Target, a PadR family transcriptional regulator from Actinomycetes: MVHDVPGAGHLGVERRTEAGAAAAPRHTLSLTAEGCAELRRRLAAPTDVDIRDGSRFFVLLAFLAHLADPAAQATVLQRRLDFLSGPASFFHAGNRPLRAEDQPDPFRRGMLTIARAQSRAEKRWLTDTIAELRS

Starting minibinder: MSRYRRRVRGVIEKFSDAVKSVRTREDKEDLADWLENQVYAALRGEEGKPVSAEAIREIDRLVEEELDELLRR

In silico complex, binder last:
Amino acid sequence: MVHDVPGAGHLGVERRTEAGAAAAPRHTLSLTAEGCAELRRRLAAPTDVDIRDGSRFFVLLAFLAHLADPAAQATVLQRRLDFLSGPASFFHAGNRPLRAEDQPDPFRRGMLTIARAQSRAEKRWLTDTIAELRS
Amino acid sequence: MSRYRRRVRGVIEKFSDAVKSVRTREDKEDLADWLENQVYAALRGEEGKPVSAEAIREIDRLVEEELDELLRR
């Protein structure tokens, strides 16, 4: 059985048969020209959900090399950076920071602690990578 | 970048009571996030545009640097 890449099926990738190679092996292993073009279009213009949802953004990252355009790649990364550093912070309630000690239980404290650490690491990686892509 | 350092220090001084209350690494991380966002907001207001990636990178570095220095005391 060949493992499919999650989310790649809608991008024009032809599936390999599990029970054995099709009589025309070329069909089982090639990415169509239409599929490649569609992939590049979606990578260059991600939806707002692709940017705001961490899981969707990581799927986008997994394929971003296929865009093969450093300026376009940097633009996508900049959209995520704008989200993470924007006024609608996930780590604030209005004009107040969410504090770990104010969370109602240790699991909610853990969620906040982990999410904040992840966001800060992601911001660092994004700023470094955007600088490299634009150099 | 030296051009952001005065802004960062001004924001930290504005919230100096919070700095004095830091006890744990979690307190520091909560505060750093708040301070960084205050600096971003001030720059957006002054410049009327999103804060650049290079500015964010330097601001975050400066906030951590200045907090680390203050908390060593």

All structures and binding effects described here are computed predictions, not measurements.

## Variant 1: A18L

A18, in the binder's first helix, makes no lasting contact with the target. The A18L variant is predicted to bind about as tightly as the parent sequence, here the starting design. The longer leucine reaches target P97, but this nonpolar contact seems to add little, and A18 stays.

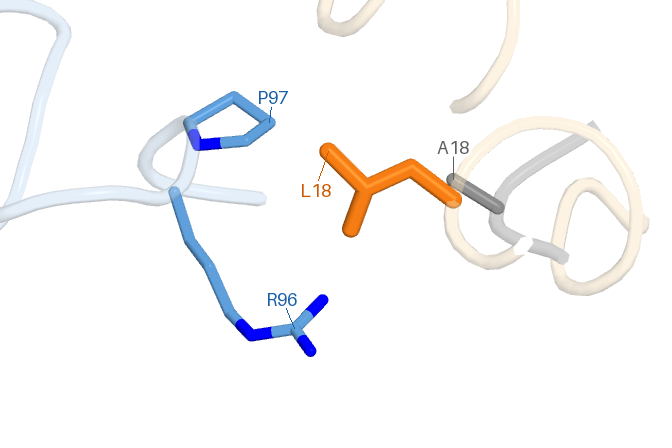
Binder replacement A18L near target R96 and P97, with the old side chain gray, the new one orange and target residues blue. Only one of the repeated predictions is pictured each time, with dashes for its possible hydrogen bonds; the text follows the consensus of the predictions, so the two can differ.

## Variant 2: D30E and R44K

Both positions lie in binder helix 2. D30 rests against target R116, forms a salt bridge with it and hydrogen-bonds to the backbone of target A100, while R44 hydrogen-bonds to the backbone of target S85. Together, the replacements likely make the binder neither tighter nor looser.

E30 keeps the aspartate's contacts and adds packing and a salt bridge with target R99, and binder E26 settles against target T113. K44 loses the hydrogen bond and only grazes target P87. A gain at one position may cancel a loss at the other, and neither replacement is kept.

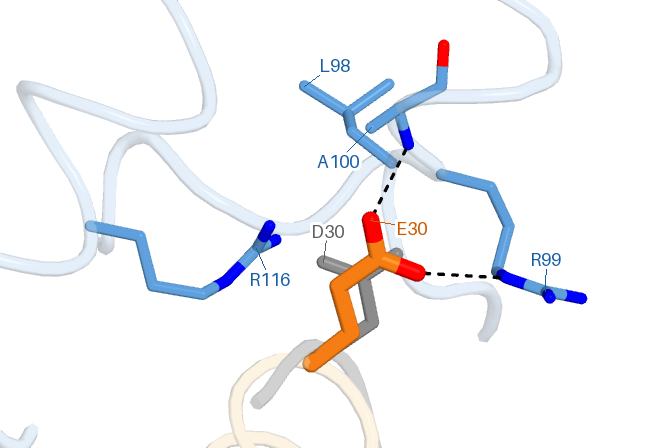
D30E beside target L98, R99, A100 and R116.

## Variant 3: D30H and E36Y

D30 and E36, in binder helix 2, form salt bridges with target R116 and K123, respectively. Introducing both replacements greatly impairs predicted binding. The variant cannot be placed reliably on the target, so its contacts are unknown. Exchanging acids for largely neutral rings probably leaves these positive target side chains without their partners.

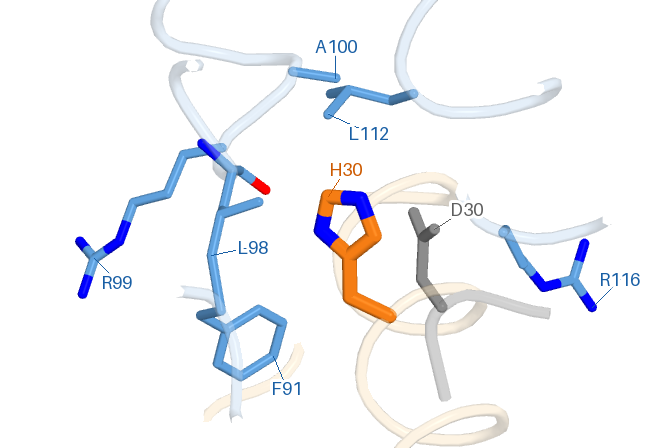
D30H with target F91, R99, A100 and R116.

## Variant 4: E29Y and D60E

Binder E29, in helix 2, lies just within reach of target R116 and R120, and D60, in helix 3, forms a salt bridge with target K123. Set against the parent sequence, the variant's computed binding is far inferior, and its position on the target is uncertain. Tyrosine removes a negative charge near the arginines, while the longer glutamate may misalign the pairing with K123. Either could be responsible.

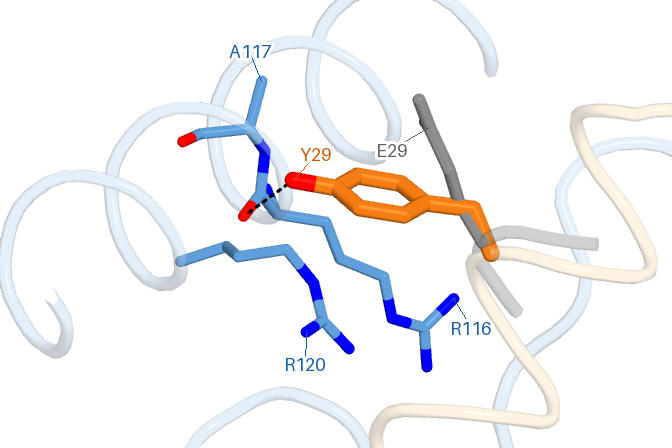
E29Y near target R116, A117 and R120.

## Variant 5: R44V and R57F

Binder R44 hydrogen-bonds to the target's S85 backbone. R57, in helix 3, lies against target T127 and pairs with target D128. The binder with both replacements is a much weaker predicted hit than the parent sequence, with no dependable model of the complex. Neither valine nor phenylalanine has a side chain that can donate a hydrogen bond or pair with an acid, which plausibly explains the loss.

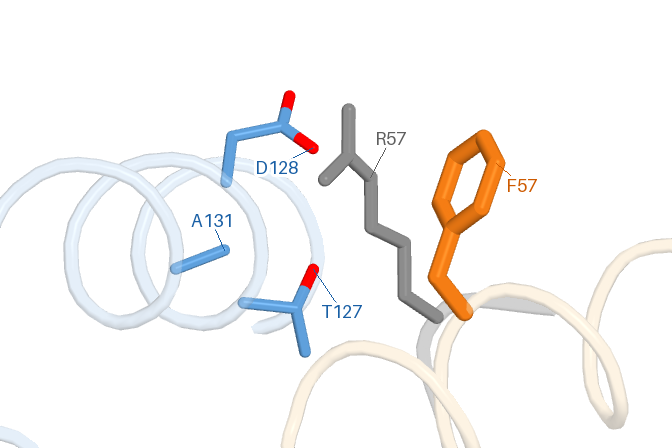
R57F beside target T127, D128 and A131.

## Variant 6: N37D and A53V

N37, in binder helix 2, sits against target H92, and A53, in helix 3, against target I130. This variant is predicted to bind far less tightly than the parent sequence, and no clear binding arrangement emerges. Aspartate may put a charge where a neutral amide fits better, or branched valine may crowd a space suited to alanine.

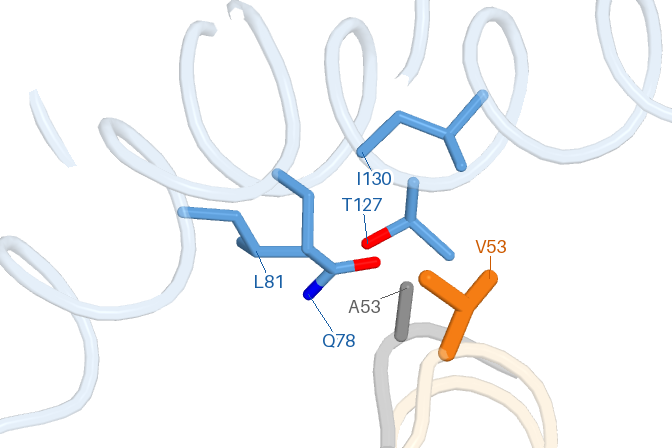
A53V among target Q78, L81, T127 and I130.

## Variant 7: E29V and A53E

Binder E29 brushes target R116 and R120, while A53 makes a nonpolar contact with target I130. These replacements likely make the binder much looser, and its placement is unresolved. Glutamate at 53 would bring bulk and charge against a hydrophobic side chain, a probable penalty, although losing the acid at 29 may also matter.

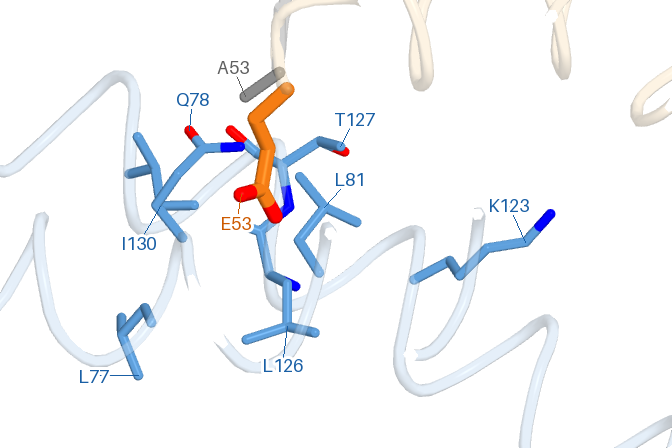
A53E, with the variant overlaid on the earlier design's pose, among target Q78, L81, T127 and I130.

## Variant 8: P50L and D60E

P50, in the loop before binder helix 3, makes only glancing contact with target D82, and D60 pairs with target K123. Introduced together, the replacements impair predicted binding, and the modelled complex is unreliable. D60E is shared with variant 4, suggesting that the length of this acid matters. The evidence is indirect, however, since removing proline could also loosen the loop.

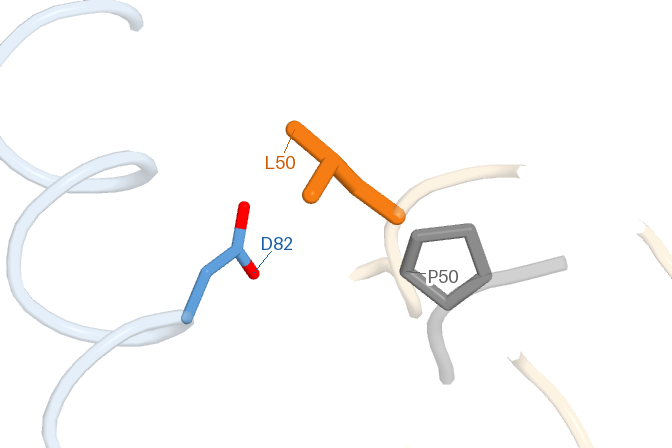
P50L near target D82.

## Variant 9: E29H and A53R

In the parent sequence, E29 sits at the fringe of target R116 and R120, and A53 contacts target I130. By comparison, this variant's computed binding is far inferior, with no trustworthy placement. Valine, glutamate and arginine at 53 now all accompany large losses, pointing to limited room more than to a particular charge. Each comes with another replacement, though, and every variant lacking E29 also fares badly.

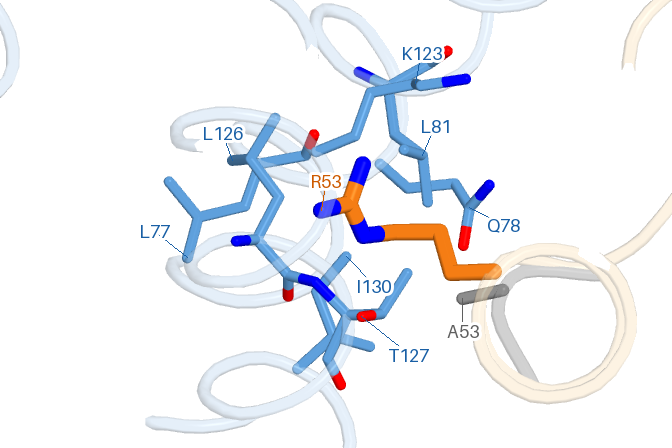
A53R, with the variant overlaid on the earlier design's pose, among target Q78, L81, T127 and I130.

## Variant 10: D30W and V51N

Binder D30 engages target R116 and the A100 backbone, while the binder's loop residue V51 lightly touches target Q78 and D82. This combination is a much weaker predicted hit, and its contacts cannot be established. Tryptophan, like histidine before it, is bulky and lacks the carboxylate that suits R116. That is a plausible cause, though V51N may contribute.

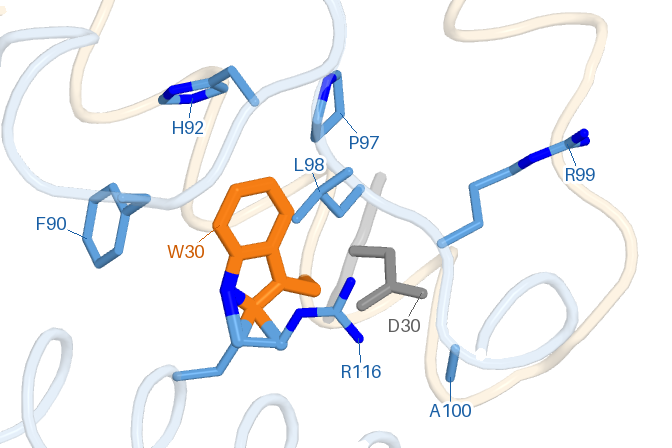
D30W with target H92, P97, R99, A100 and R116.

## Variant 11: D33I and R44E

In binder helix 2, D33 forms a salt bridge with target R116, and R44 bonds to the target's S85 backbone. The variant is expected to bind far less tightly than the parent sequence, and it finds no well-defined position. Isoleucine cannot pair with arginine, and glutamate cannot donate a hydrogen bond to a backbone carbonyl, so both interactions are probably lost.

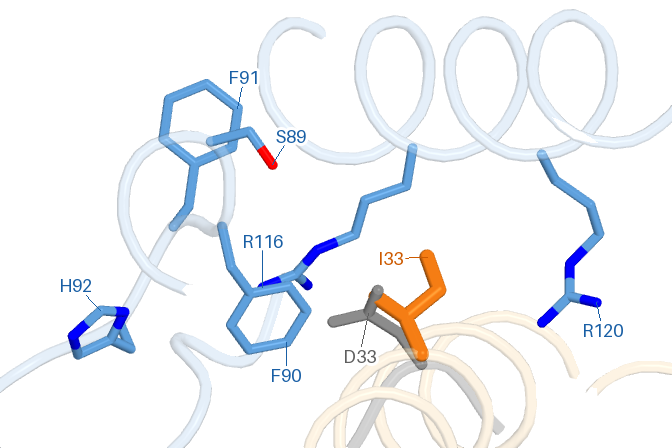
D33I near target F91, H92, R116 and R120.

## Variant 12: E26D

E26, early in binder helix 2, hydrogen-bonds to target T113. Shortening it to aspartate likely makes the binder neither tighter nor looser. D26 only skims T113, while binder R57 gains packing against target D128. The hydrogen bond appears dispensable, and the starting design remains the parent sequence.

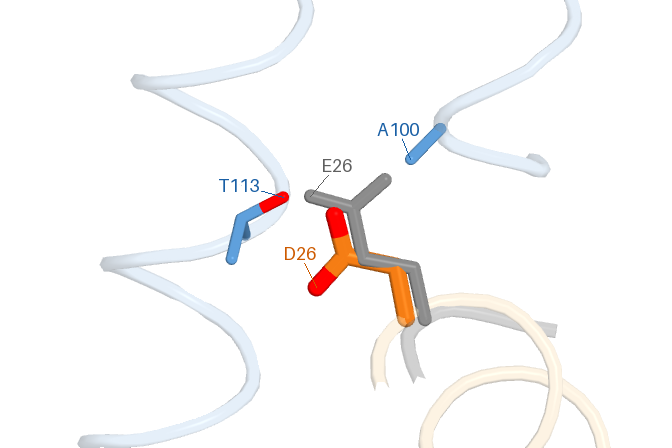
E26D beside target A100 and T113.

## Variant 13: D30E and L62I

Binder D30 contacts target R116 and A100, whereas L62, in helix 3, has no persistent contact with the target. When introduced together, the replacements greatly improve predicted binding, and both are carried into the new parent sequence.

As in variant 2, E30 keeps the R116 and A100 interactions and adds packing and a salt bridge with target R99. Binder D33 also gains a salt bridge with target R120. The extra methylene probably lets one acid serve both R99 and R116, this time with binder R44 intact. I62 stays off the interface, but an effect through the binder's own packing cannot be excluded.

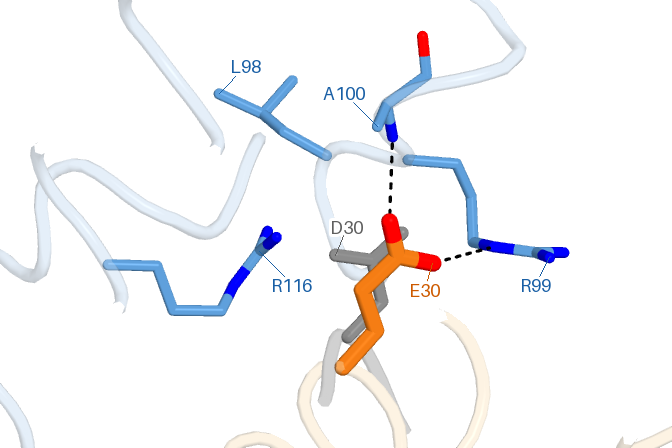
D30E with target L98, R99, A100 and R116.

## Variant 14: E30D and R44N

Binder E30 now bridges target R99 and R116 and bonds to the A100 backbone. R44 bonds to the target's S85 backbone and lies along G86 and P87. Set against the new parent sequence, the variant's predicted binding is far inferior, and its placement is doubtful. Both side chains become shorter, so either may fall short of its partners.

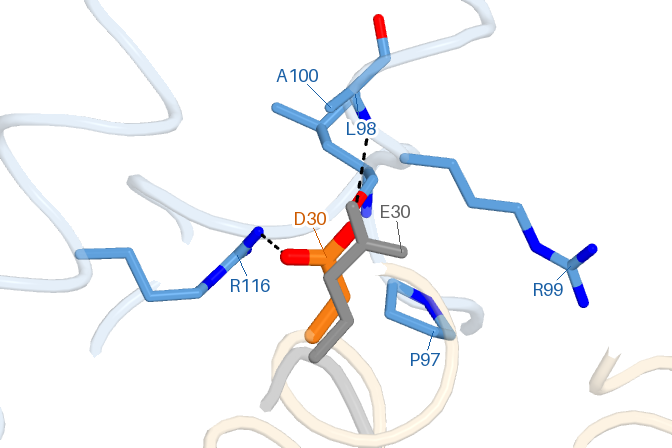
E30D near target P97, R99, A100 and R116.

## Variant 15: A32V and E36L

In binder helix 2, A32 makes marginal contact with target R120, and E36 forms salt bridges with target R120 and K123. The binder with both replacements is a much weaker predicted hit, without a credible bound arrangement. As with tyrosine in variant 3, a neutral residue at 36 probably leaves positive charge unmatched, though added bulk at 32 could also interfere.

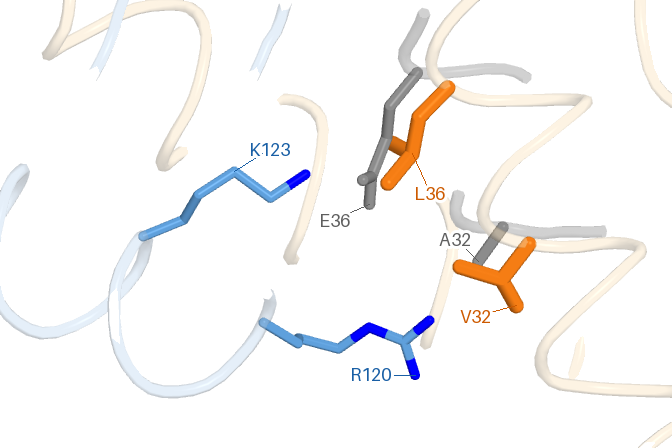
E36L and A32V beside target R120 and K123.

## Variant 16: E26N

In the current parent sequence, E26 rests on target A100 and forms a salt bridge with target R116. The E26N variant is predicted to bind more tightly and becomes the parent sequence, retaining E30 and I62.

N26 gives up the salt bridge and only brushes target A100 and T113, so the contacts do not explain the gain. Since aspartate makes no difference in the earlier background, removing charge may matter more than shortening, perhaps by easing repulsion among the binder's neighbouring acids.

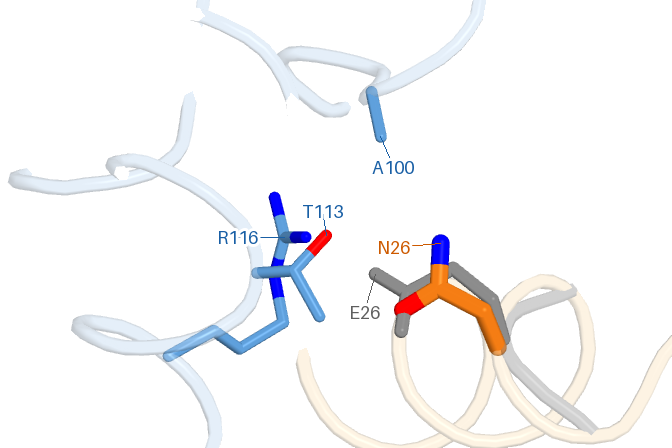
E26N with target A100, T113 and R116.

## Variant 17: D33L and W34Y

Binder D33 lies against target R116 and R120 and pairs with R120. Beside it, W34 spreads across the target loop at H92, N95, R96 and P97. These replacements likely make the binder much looser than the parent sequence.

L33 retains only packing on R116, and Y34 only on P97. Binder D27 and E30 both lose their salt bridges to target R99, and D27 no longer sits near the like-charged target E101. The smaller ring seems unable to cover the loop, while leucine, like isoleucine earlier, cannot match the arginines' charge. Their separate shares are unknown.

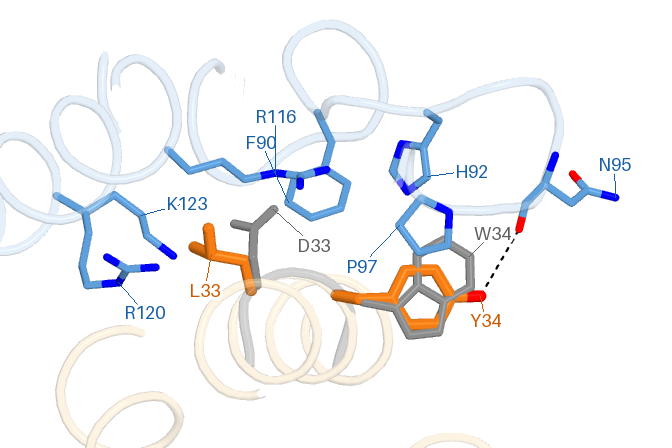
D33L and W34Y with target H92, N95, P97, R116 and R120.

## Variant 18: E30D

Binder E30 packs against and forms salt bridges with target R99 and R116, and bonds to the A100 backbone. Restoring aspartate alone greatly impairs predicted binding, so glutamate stays.

D30 keeps the packing, the backbone bond and the R116 salt bridge, but loses the one to R99. Binder D33 also loses its hold on target R120, and R44 its contact with target P87. This isolates side-chain length at 30 and supports D30E as a major contributor in variant 13. The longer reach apparently helps seat the rest of helix 2.

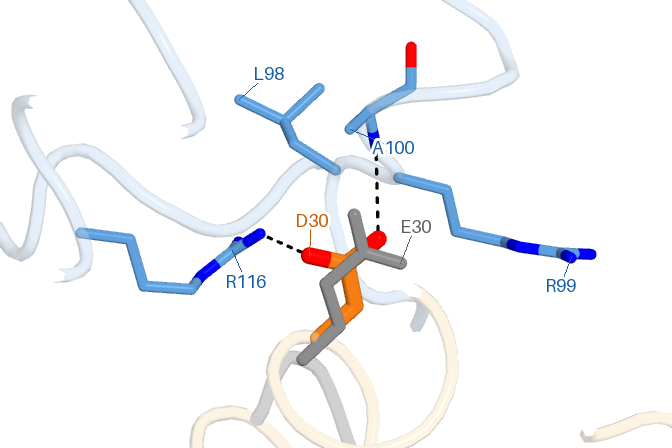
E30D beside target L98, R99, A100 and R116.

## The resulting design

The best design is variant 16, which carries E26N, D30E and L62I. Its predicted binding is far better than that of the starting design, and its interface is modelled with confidence.

Final sequence: MSRYRRRVRGVIEKFSDAVKSVRTRNDKEELADWLENQVYAALRGEEGKPVSAEAIREIDRIVEEELDELLRR

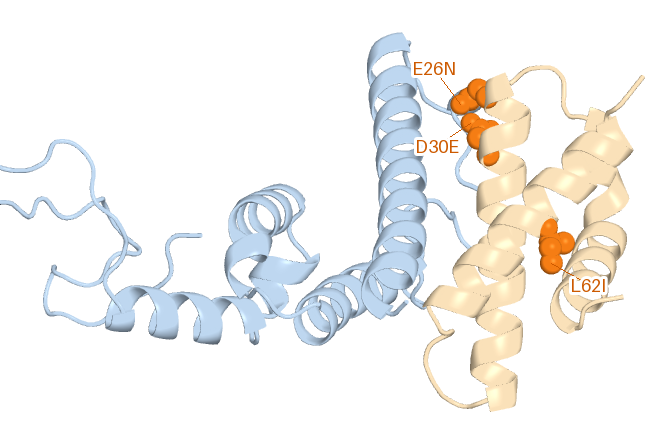
The final complex, with the target pale blue, the binder pale orange and side chains that differ from the start as orange spheres.

## What the target favors

The predictions favor a row of binder acids facing the target's R99, R116, R120 and K123. The best-supported choice is glutamate at 30, long enough to pair with both R99 and R116. Binder D27 also meets R99, while E29, D33 and E36 meet R120, and E36 and D60 meet K123. More charge is not always better, since neutral asparagine is preferred at 26.

Around these acids, the models favor a broad ring at binder W34 over the target's H92–P97 loop, neutral N37 against target H92, and small A53 against target I130. Long arginines suit 44, reaching the target's S85 backbone, and 57, pairing with target D128. Binder Y40 contacts target S85 and K123, and I56 packs on target L81, K123 and T127, though neither is varied.

The predictions argue against shortening E30, replacing the acids at 29, 30, 33 or 36 with neutral side chains, lengthening D60, enlarging A53, shrinking W34, or giving up R44 or R57. Apart from shortening E30, these cautions rest on paired replacements and are less certain for any single position.